The target is a heavy metal transporter from the Patescibacteria group.

Target sequence: MFNLLKKKQVGEQVTFTISGMHCVSCSMNIDGELEDLPGVVSAETSYAAGKSVVIFDSQKVSSEKIKSVIDSLGYTAVKSTSSSH

Starting minibinder: MSKAEVVELVRRELPPEYVGEVIAAGFRIIDEGLSDEEIEEIYREHRRKMRGQRKAIRRIFLEVLANR

Folding the sequences together gives this model.
Amino acid sequence: MFNLLKKKQVGEQVTFTISGMHCVSCSMNIDGELEDLPGVVSAETSYAAGKSVVIFDSQKVSSEKIKSVIDSLGYTAVKSTSSSH
Amino acid sequence: MSKAEVVELVRRELPPEYVGEVIAAGFRIIDEGLSDEEIEEIYREHRRKMRGQRKAIRRIFLEVLANR
């Protein structure tokens, strides 16, 4: 992953593997908490896949902060290999 | 949650152009005994389609699920 130029238009992507989601409402609650964080552009959490794909502005929030928020809700988030999307 | 309550909730939360589609989704959740995986697919589809309404869609689906 190369960070030669940073632009506010395009966010960085991180994918978390999440344990502890037992229903579809869990994924919706995670989406809500992440979408409320300053710097998070979008969050899409899948209960069925056990994953959350988060787009964020690295100048406003870090992937470590995003993980800590998910963990604080009672889940366990482990950062996966990031993708270019 | 009654169908009348679904209509009222959706009309309160969404612009008119999205209301009918989301009401239909809510009625399916009430009527059809959908699995959590089926509900998630409907929810994710609507969130992707209506990016400006992501929070409203989440609030609607959570309310419908809590009262089904």

None of these binders has been made or tested; their structures and the effects of edits on binding are all predictions.

## Mutant 1: Ile39→Met + Arg54→Tyr

The double edit Ile39→Met + Arg54→Tyr scores far below the starting binder, which remains the working design. Binder Ile39, on helix 3, only grazes the target's Val24 and Met28, while Arg54, on helix 4, forms a salt bridge with target Glu35. The mutant cannot be placed reliably on the target. The lost charge pair or a poorly fitting methionine could be responsible, but their effects cannot be separated.

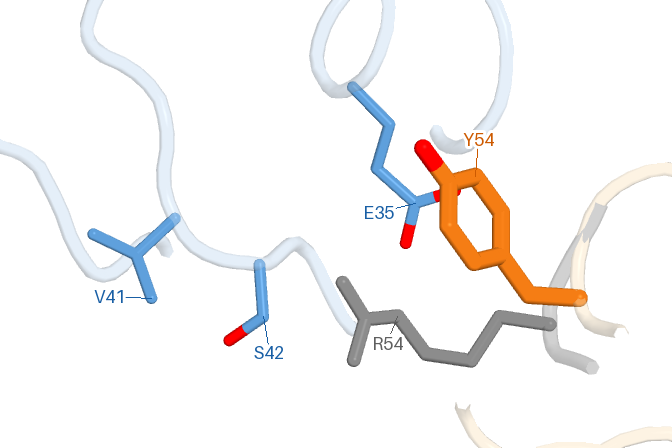
Arg54→Tyr beside target Glu35, Val41 and Ser42, with the old side chain in gray, the new one in orange and target residues in blue. Only one of the repeated predictions is pictured each time, with dashes for its possible hydrogen bonds; the text counts only contacts that most of the models share.

## Mutant 2: Arg44→Leu + Glu45→Arg

With Arg44→Leu + Glu45→Arg, the mutant scores above the working design, and both helix 3 edits are carried forward. Binder Arg44 forms a salt bridge with Glu44 on a target strand; leucine packs against that glutamate instead. Binder position 45 has no lasting target contact before or after. A glutamate has methylene groups as well as a charge, so a nonpolar neighbor can suit it, although either edit may supply the gain.

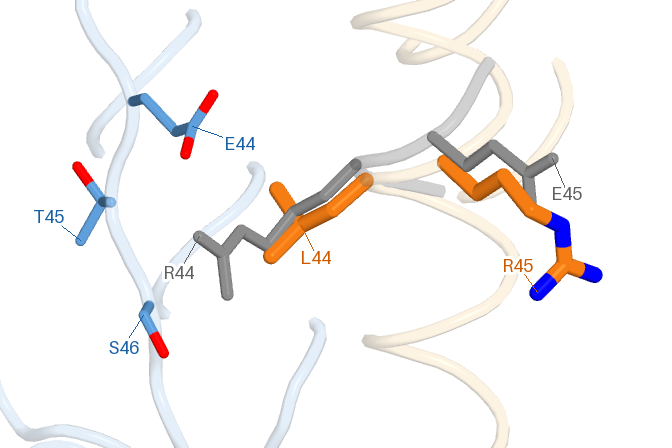
Arg44→Leu + Glu45→Arg, shown with target Glu44, Thr45 and Ser46.

## Mutant 3: Arg47→Lys

Arg47→Lys scores below the working design and is set aside. From binder helix 3, Arg47 forms salt bridges with target Asp31 and Glu35, hydrogen-bonds to the backbone of target Ala43 and packs against Asp31. Lysine keeps the polar interactions but loses that packing, and a new contact between binder Leu65 and target Val24 does not make up the difference. The site seems to favor arginine's broad, flat guanidinium group as well as its charge.

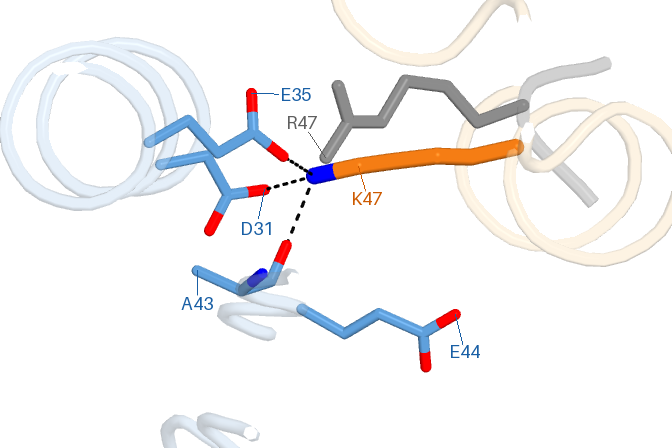
Arg47→Lys among target Asp31, Glu35, Ala43 and Glu44.

## Mutant 4: Asp36→Glu + Tyr43→Lys

Combining Asp36→Glu + Tyr43→Lys gives a mutant that scores far below the working design, so neither edit stays. On binder helix 3, Asp36 hydrogen-bonds to the backbone of target Val24 and rests against Val24 and Tyr47. Binder Tyr43 lies on target Met28 and hydrogen-bonds to target Asp31. No dependable binding geometry emerges for the mutant. Lengthening the acid could misalign its hydrogen bond, and removing the ring could uncover Met28; either might be enough.

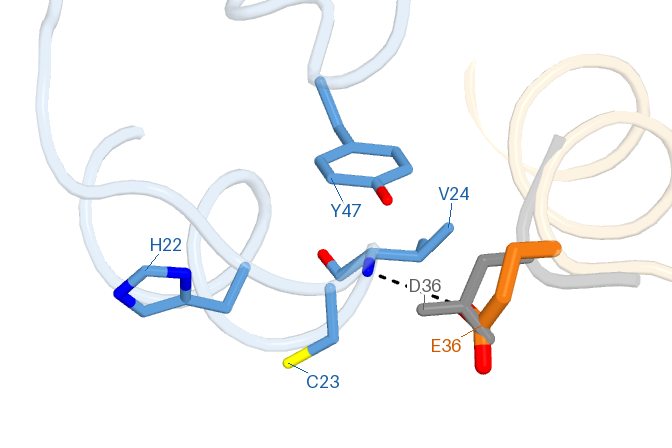
Asp36→Glu next to target His22, Cys23, Val24 and Tyr47.

## Mutant 5: Glu40→Asp

The Glu40→Asp mutant scores above the working design and takes its place. At this helix 3 position, either acid packs against target Val24, Ser46 and Tyr47, and hydrogen-bonds to Ser46 and the backbone of Tyr47 and Ala48. Aspartate gives up glutamate's hydrogen bond to target Ser27, but binder Glu37 now reaches target Ala48, and binder Leu44 reaches target Ser46. The shorter side chain probably lets the helix sit more snugly, which can be worth more than an extra hydrogen bond.

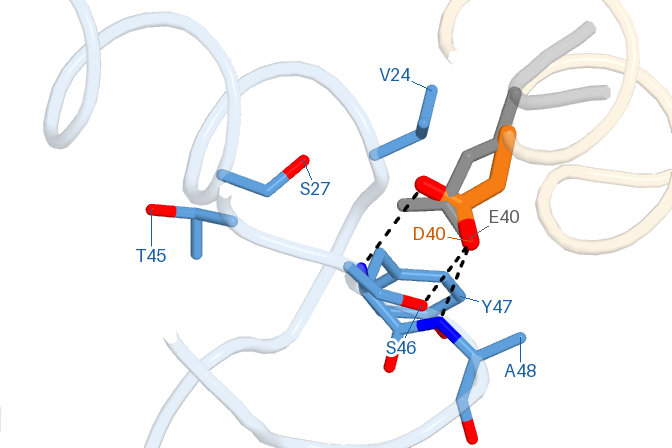
Glu40→Asp with target Val24, Ser27 and the stretch from Thr45 to Ala48.

## Mutant 6: Asp40→Glu + Leu44→Gln

Together, Asp40→Glu + Leu44→Gln score far below the working design and are discarded. Glutamate recovers the hydrogen bond to target Ser27. Glutamine still touches target Glu44 and adds a hydrogen bond to the backbone of target Thr45, but lacks leucine's contact with Ser46. Elsewhere, binder Ile39 leaves target Val24, and binder Arg58 loses its salt bridge to target Glu35. The new hydrogen bonds appear to come at the expense of overall fit. Reversing the previous edit likely explains some of the drop, while glutamine's share is uncertain.

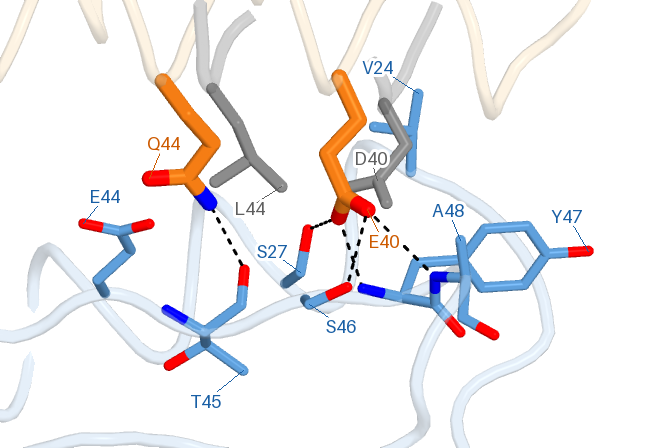
Asp40→Glu + Leu44→Gln facing target Val24, Ser27 and Glu44 through Ala48.

## Mutant 7: Val6→Ile

Val6→Ile scores below the working design, which keeps its valine. The position lies on binder helix 1, and neither side chain makes a persistent contact with the target. The extra carbon might disturb the binder's own packing, but the interface contacts offer no explanation.

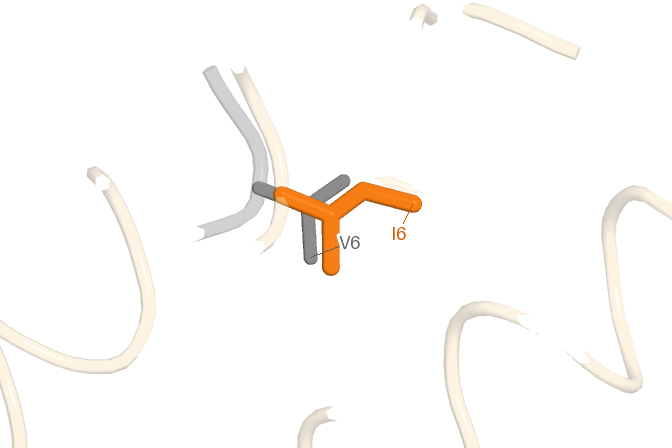
Val6→Ile, with no target residue near enough to be drawn.

## Mutant 8: Asp36→Arg + Tyr43→Glu

The mutant carrying Asp36→Arg + Tyr43→Glu scores far below the working design and is dropped. Its placement on the target is too uncertain to assign contacts. Arginine cannot accept a backbone hydrogen bond from target Val24 as an aspartate side chain can, and glutamate replaces the ring on target Met28 with a negative charge near target Asp31. Both are plausible liabilities, but as in mutant 4, neither can be singled out.

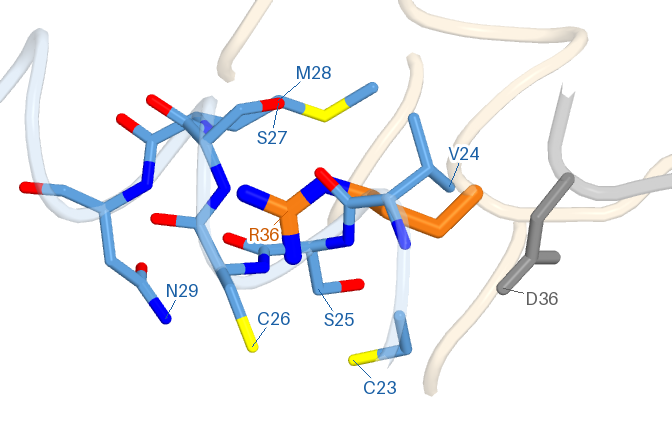
Asp36→Arg, with the mutant laid onto the earlier design's pose, beside target Cys23 through Asn29.

## Mutant 9: Leu44→Phe + Arg48→Met

Leu44→Phe + Arg48→Met scores far below the working design, and both edits are left behind. Binder Leu44 lies against target Glu44 and Ser46, while Arg48, a turn further along helix 3, packs and forms a salt bridge with that same glutamate. Neither replacement holds a target contact. Binder Glu37, Asp40 and Arg47 also lose their packing against target Ala48, Ser46 and Asp31, respectively. Helix 3 seems to loosen along its length, whether from the ring's bulk, the missing charge or both.

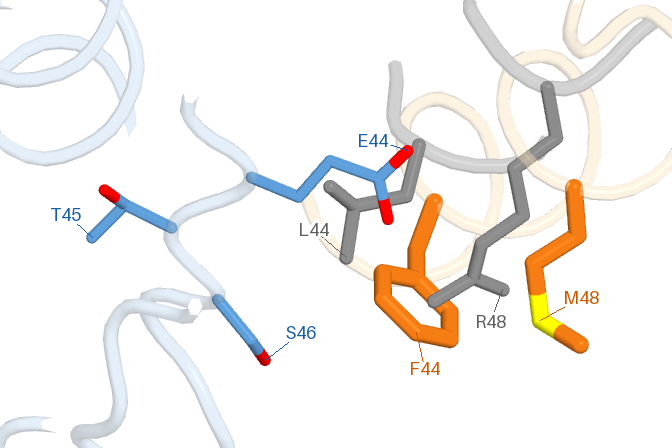
Leu44→Phe + Arg48→Met opposite target Glu44, Thr45 and Ser46.

## Mutant 10: Glu8→Ala

With Glu8→Ala, the mutant scores about level with the working design, which stays as it is. Neither glutamate nor alanine at this helix 1 position engages the target in a sustained way. The side chain's length and charge appear to matter little to predicted binding.

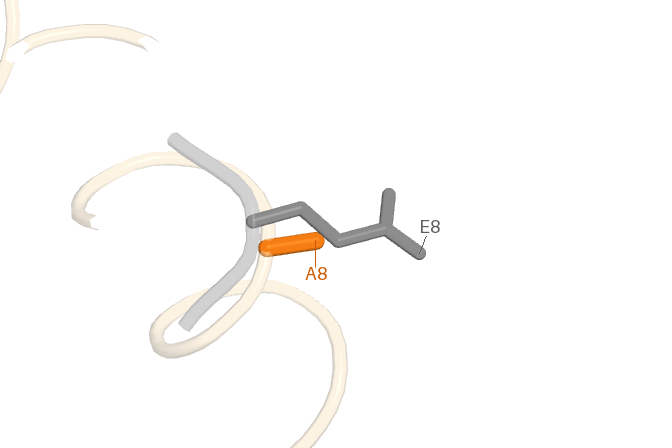
Glu8→Ala, too far from the target for any of its residues to appear.

## Mutant 11: Arg58→Leu

Arg58→Leu scores about the same as the working design, so arginine is retained. From binder helix 4, Arg58 stretches across target Met28, Asp31 and Gly32 and forms a salt bridge with Glu35. Leucine keeps only the Met28 contact. This suggests that nonpolar packing on the methionine is the useful part; an exposed salt bridge often adds little, because water already solvates the separate charges well.

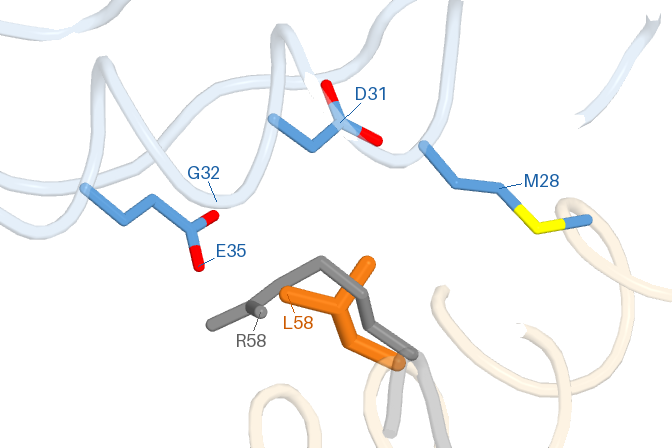
Arg58→Leu alongside target Met28, Asp31, Gly32 and Glu35.

## Mutant 12: Phe61→Met

The Phe61→Met mutant scores on a par with the working design and is not adopted. Both side chains reach from binder helix 4 to target Met28. A flexible thioether evidently covers this nonpolar patch about as well as a ring, so the position seems not to require an aromatic residue.

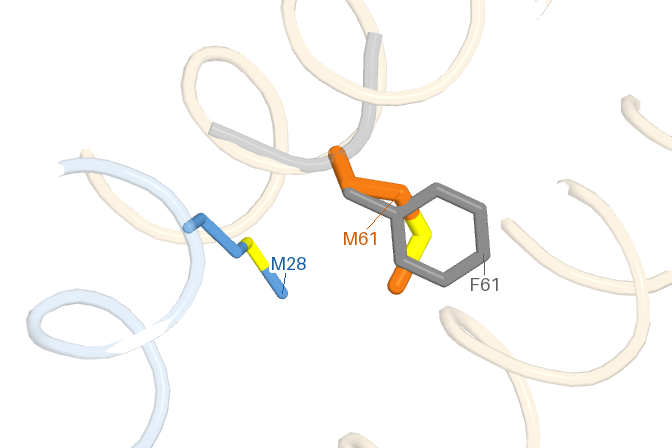
Phe61→Met beside target Met28.

## Mutant 13: Arg58→Tyr

Arg58→Tyr scores far below the working design and is rejected. Of arginine's partners on the target, Met28, Asp31, Gly32 and Glu35, tyrosine touches only Gly32. Binder Leu62 picks up target Asn29, while binder Glu37 loses target Tyr47. The missing salt bridge is an unlikely explanation on its own, since leucine also lacks it and is tolerated. More likely, the rigid ring fails to cover Met28 and shifts the neighboring contacts.

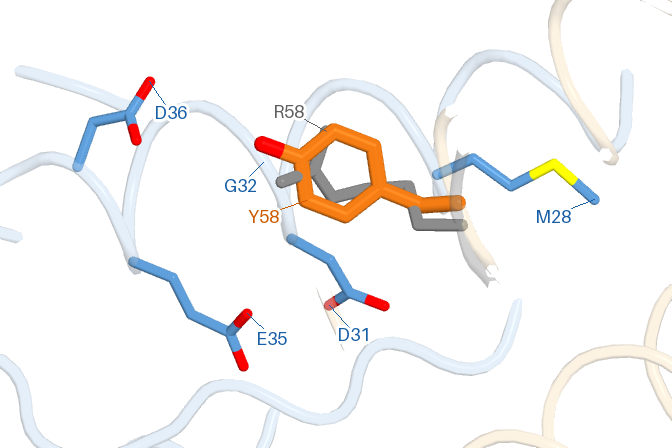
Arg58→Tyr with target Met28, Asp31, Gly32, Glu35 and Asp36.

## Mutant 14: Asp36→Phe

With Asp36→Phe, the binder scores below the working design, so aspartate stays. The ring preserves packing against target Val24 and Tyr47 and adds Cys23, and binder Arg54 gains a contact with target Ser42. However, the hydrogen bond to the Val24 backbone disappears. Covering a backbone polar group without giving it a partner is generally costly, which may outweigh the added nonpolar contact.

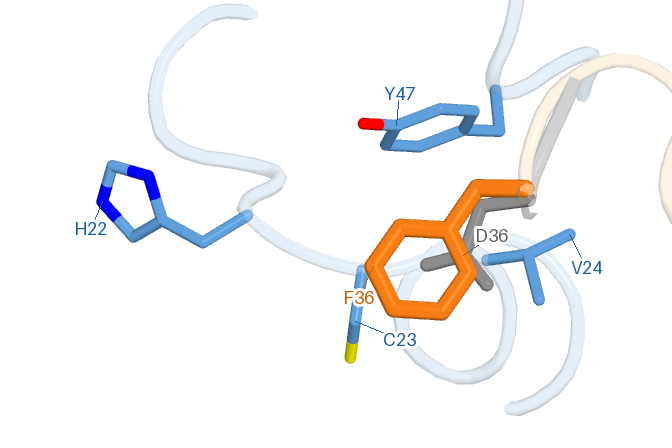
Asp36→Phe near target His22, Cys23, Val24 and Tyr47.

## Mutant 15: Leu65→Phe

Leu65→Phe scores below the working design and is not carried forward. Binder Leu65, on helix 4, rests on target Met28, whereas phenylalanine lies against target Cys23, Val24 and Ser25. As with tyrosine at binder position 58, the ring misses the methionine, and the contacts it makes elsewhere seem a poor substitute.

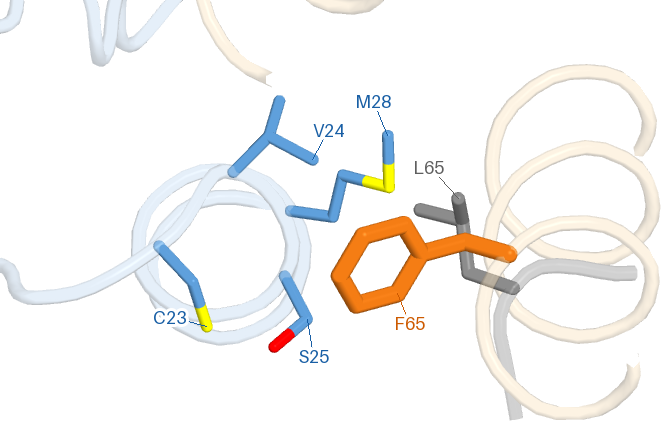
Leu65→Phe with target Cys23, Val24, Ser25 and Met28.

## Mutant 16: Gly26→Leu

Gly26→Leu scores above the working design and becomes part of it. This position is on binder helix 2 and has no stable target contact with either residue, so direct contacts do not account for the gain. Leucine favors helices much more than glycine does and can pack against neighboring helices. It may therefore steady the fold that presents the binding surface.

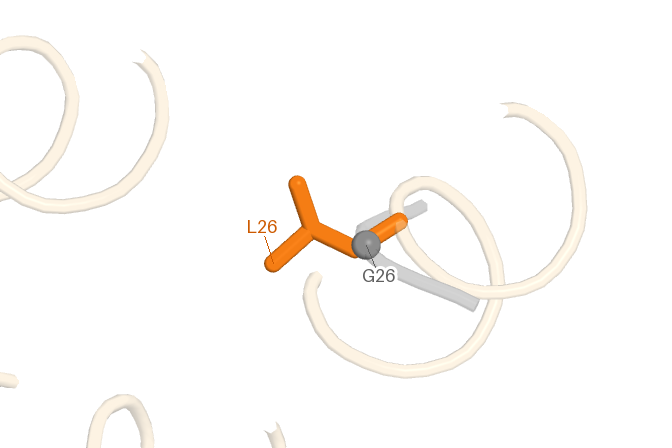
Gly26→Leu, with no target residue within drawing range.

## Mutant 17: Asp40→Glu

Made on its own, Asp40→Glu scores far below the working design, which keeps aspartate. Glutamate preserves the hydrogen bonds to target Ser46, Tyr47 and Ala48 and again reaches Ser27, but no longer packs against Ala48. Binder Tyr43 also loses its hydrogen bond to target Asp31, and binder Leu44 comes off target Ser46. This agrees with mutant 5: the extra methylene group appears to keep nearby helix 3 residues from settling onto their partners.

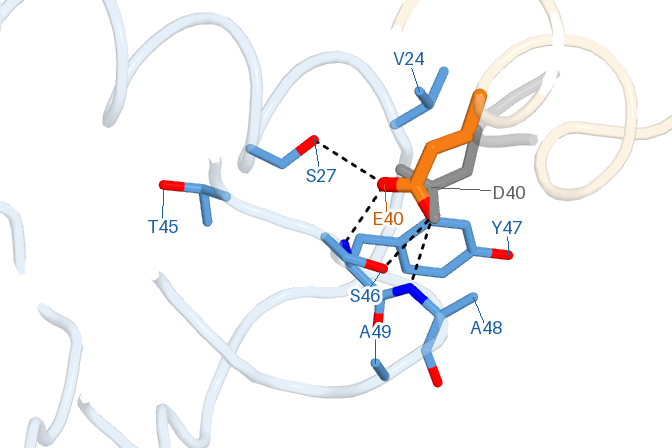
Asp40→Glu among target Val24, Ser27 and Thr45 through Ala49.

## Mutant 18: Leu44→Asn

The Leu44→Asn mutant scores below the working design, and leucine remains. Asparagine still touches target Glu44 but not Ser46, and a new salt bridge between binder Lys55 and target Asp36 does not compensate. Asparagine is branched like leucine, though polar and somewhat smaller. With position 44 now changed alone, the comparison suggests that an aliphatic side chain spanning Glu44 and Ser46 suits this target strand.

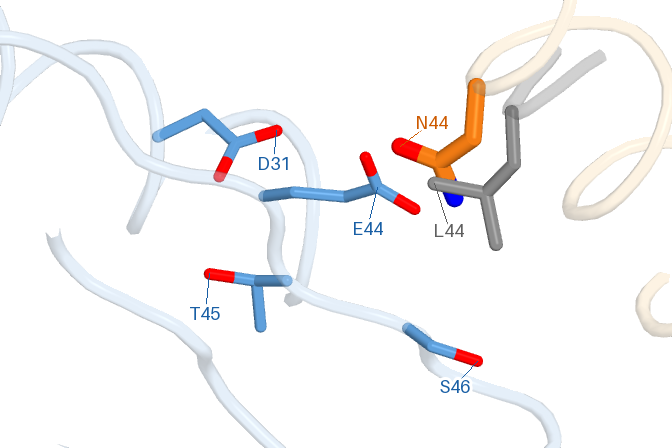
Leu44→Asn beside target Asp31, Glu44, Thr45 and Ser46.

## Mutant 19: Tyr43→Leu

Tyr43→Leu scores far below the working design and is not kept. Leucine still contacts target Met28, but has no hydroxyl to hydrogen-bond with target Asp31. In addition, binder Arg47 loses its hydrogen bond to the backbone of target Ala43, and binder Leu65 slips off Met28. Hydrophobic contact alone seems insufficient here: tyrosine's ring and hydroxyl probably help position residues on both helices 3 and 4.

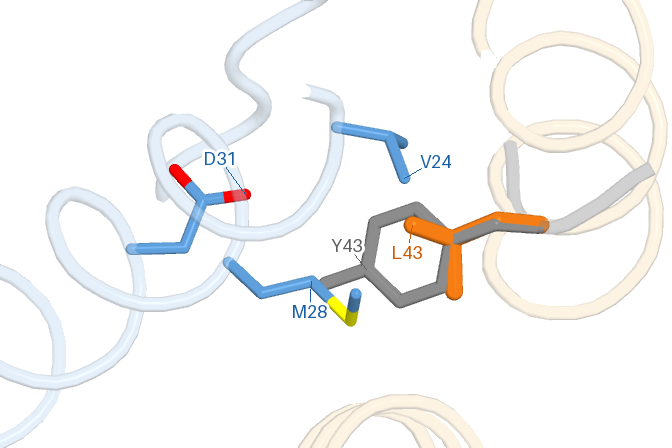
Tyr43→Leu with target Val24, Met28 and Asp31.

## The final design

The best design is mutant 16, which carries Gly26→Leu + Glu40→Asp + Arg44→Leu + Glu45→Arg. It scores far above the starting binder, and its interface is predicted with confidence.

Final sequence: MSKAEVVELVRRELPPEYVGEVIAALFRIIDEGLSDEEIDEIYLRHRRKMRGQRKAIRRIFLEVLANR

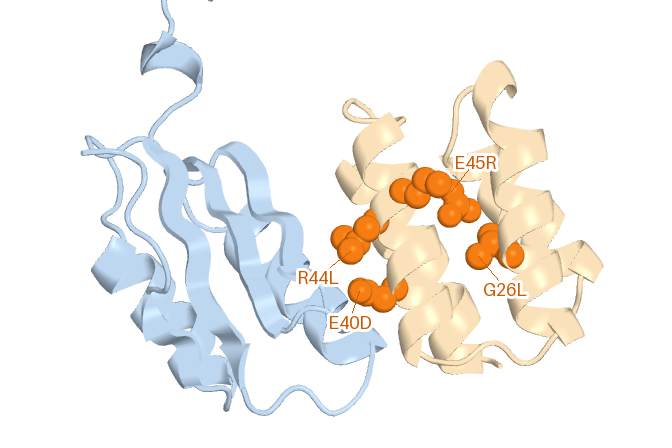
The whole final complex, with the target in pale blue, the binder in pale orange and side chains that differ from the start as orange spheres.

## What this target wants

The predictions favor a closely fitted helix 3 with short acids at binder positions 36 and 40. Asp36 hydrogen-bonds to the target backbone at Val24, and Asp40 to target Ser46 and the backbone of Tyr47 and Ala48. Binder position 43 favors tyrosine, which serves both the nonpolar Met28 and the acidic Asp31 of the target. Position 47 favors arginine over lysine against target Asp31 and Glu35. Binder Leu44 suits the target strand at Glu44 and Ser46, with binder Arg48 supplying a complementary charge, though its separate contribution is unknown.

On helix 4, the predictions favor covering target Met28 from binder positions 58, 61, 62 and 65. There is some latitude, since leucine at 58 and methionine at 61 each keep that contact and are tolerated. Away from the interface, leucine is preferred to glycine at binder position 26, and valine to isoleucine at 6.

In the binder, the predictions argue against lengthening the acid at 40, giving up the hydrogen bonds at 36 or 43, putting a polar amide at 44, and placing rings at 58 or 65 that miss target Met28.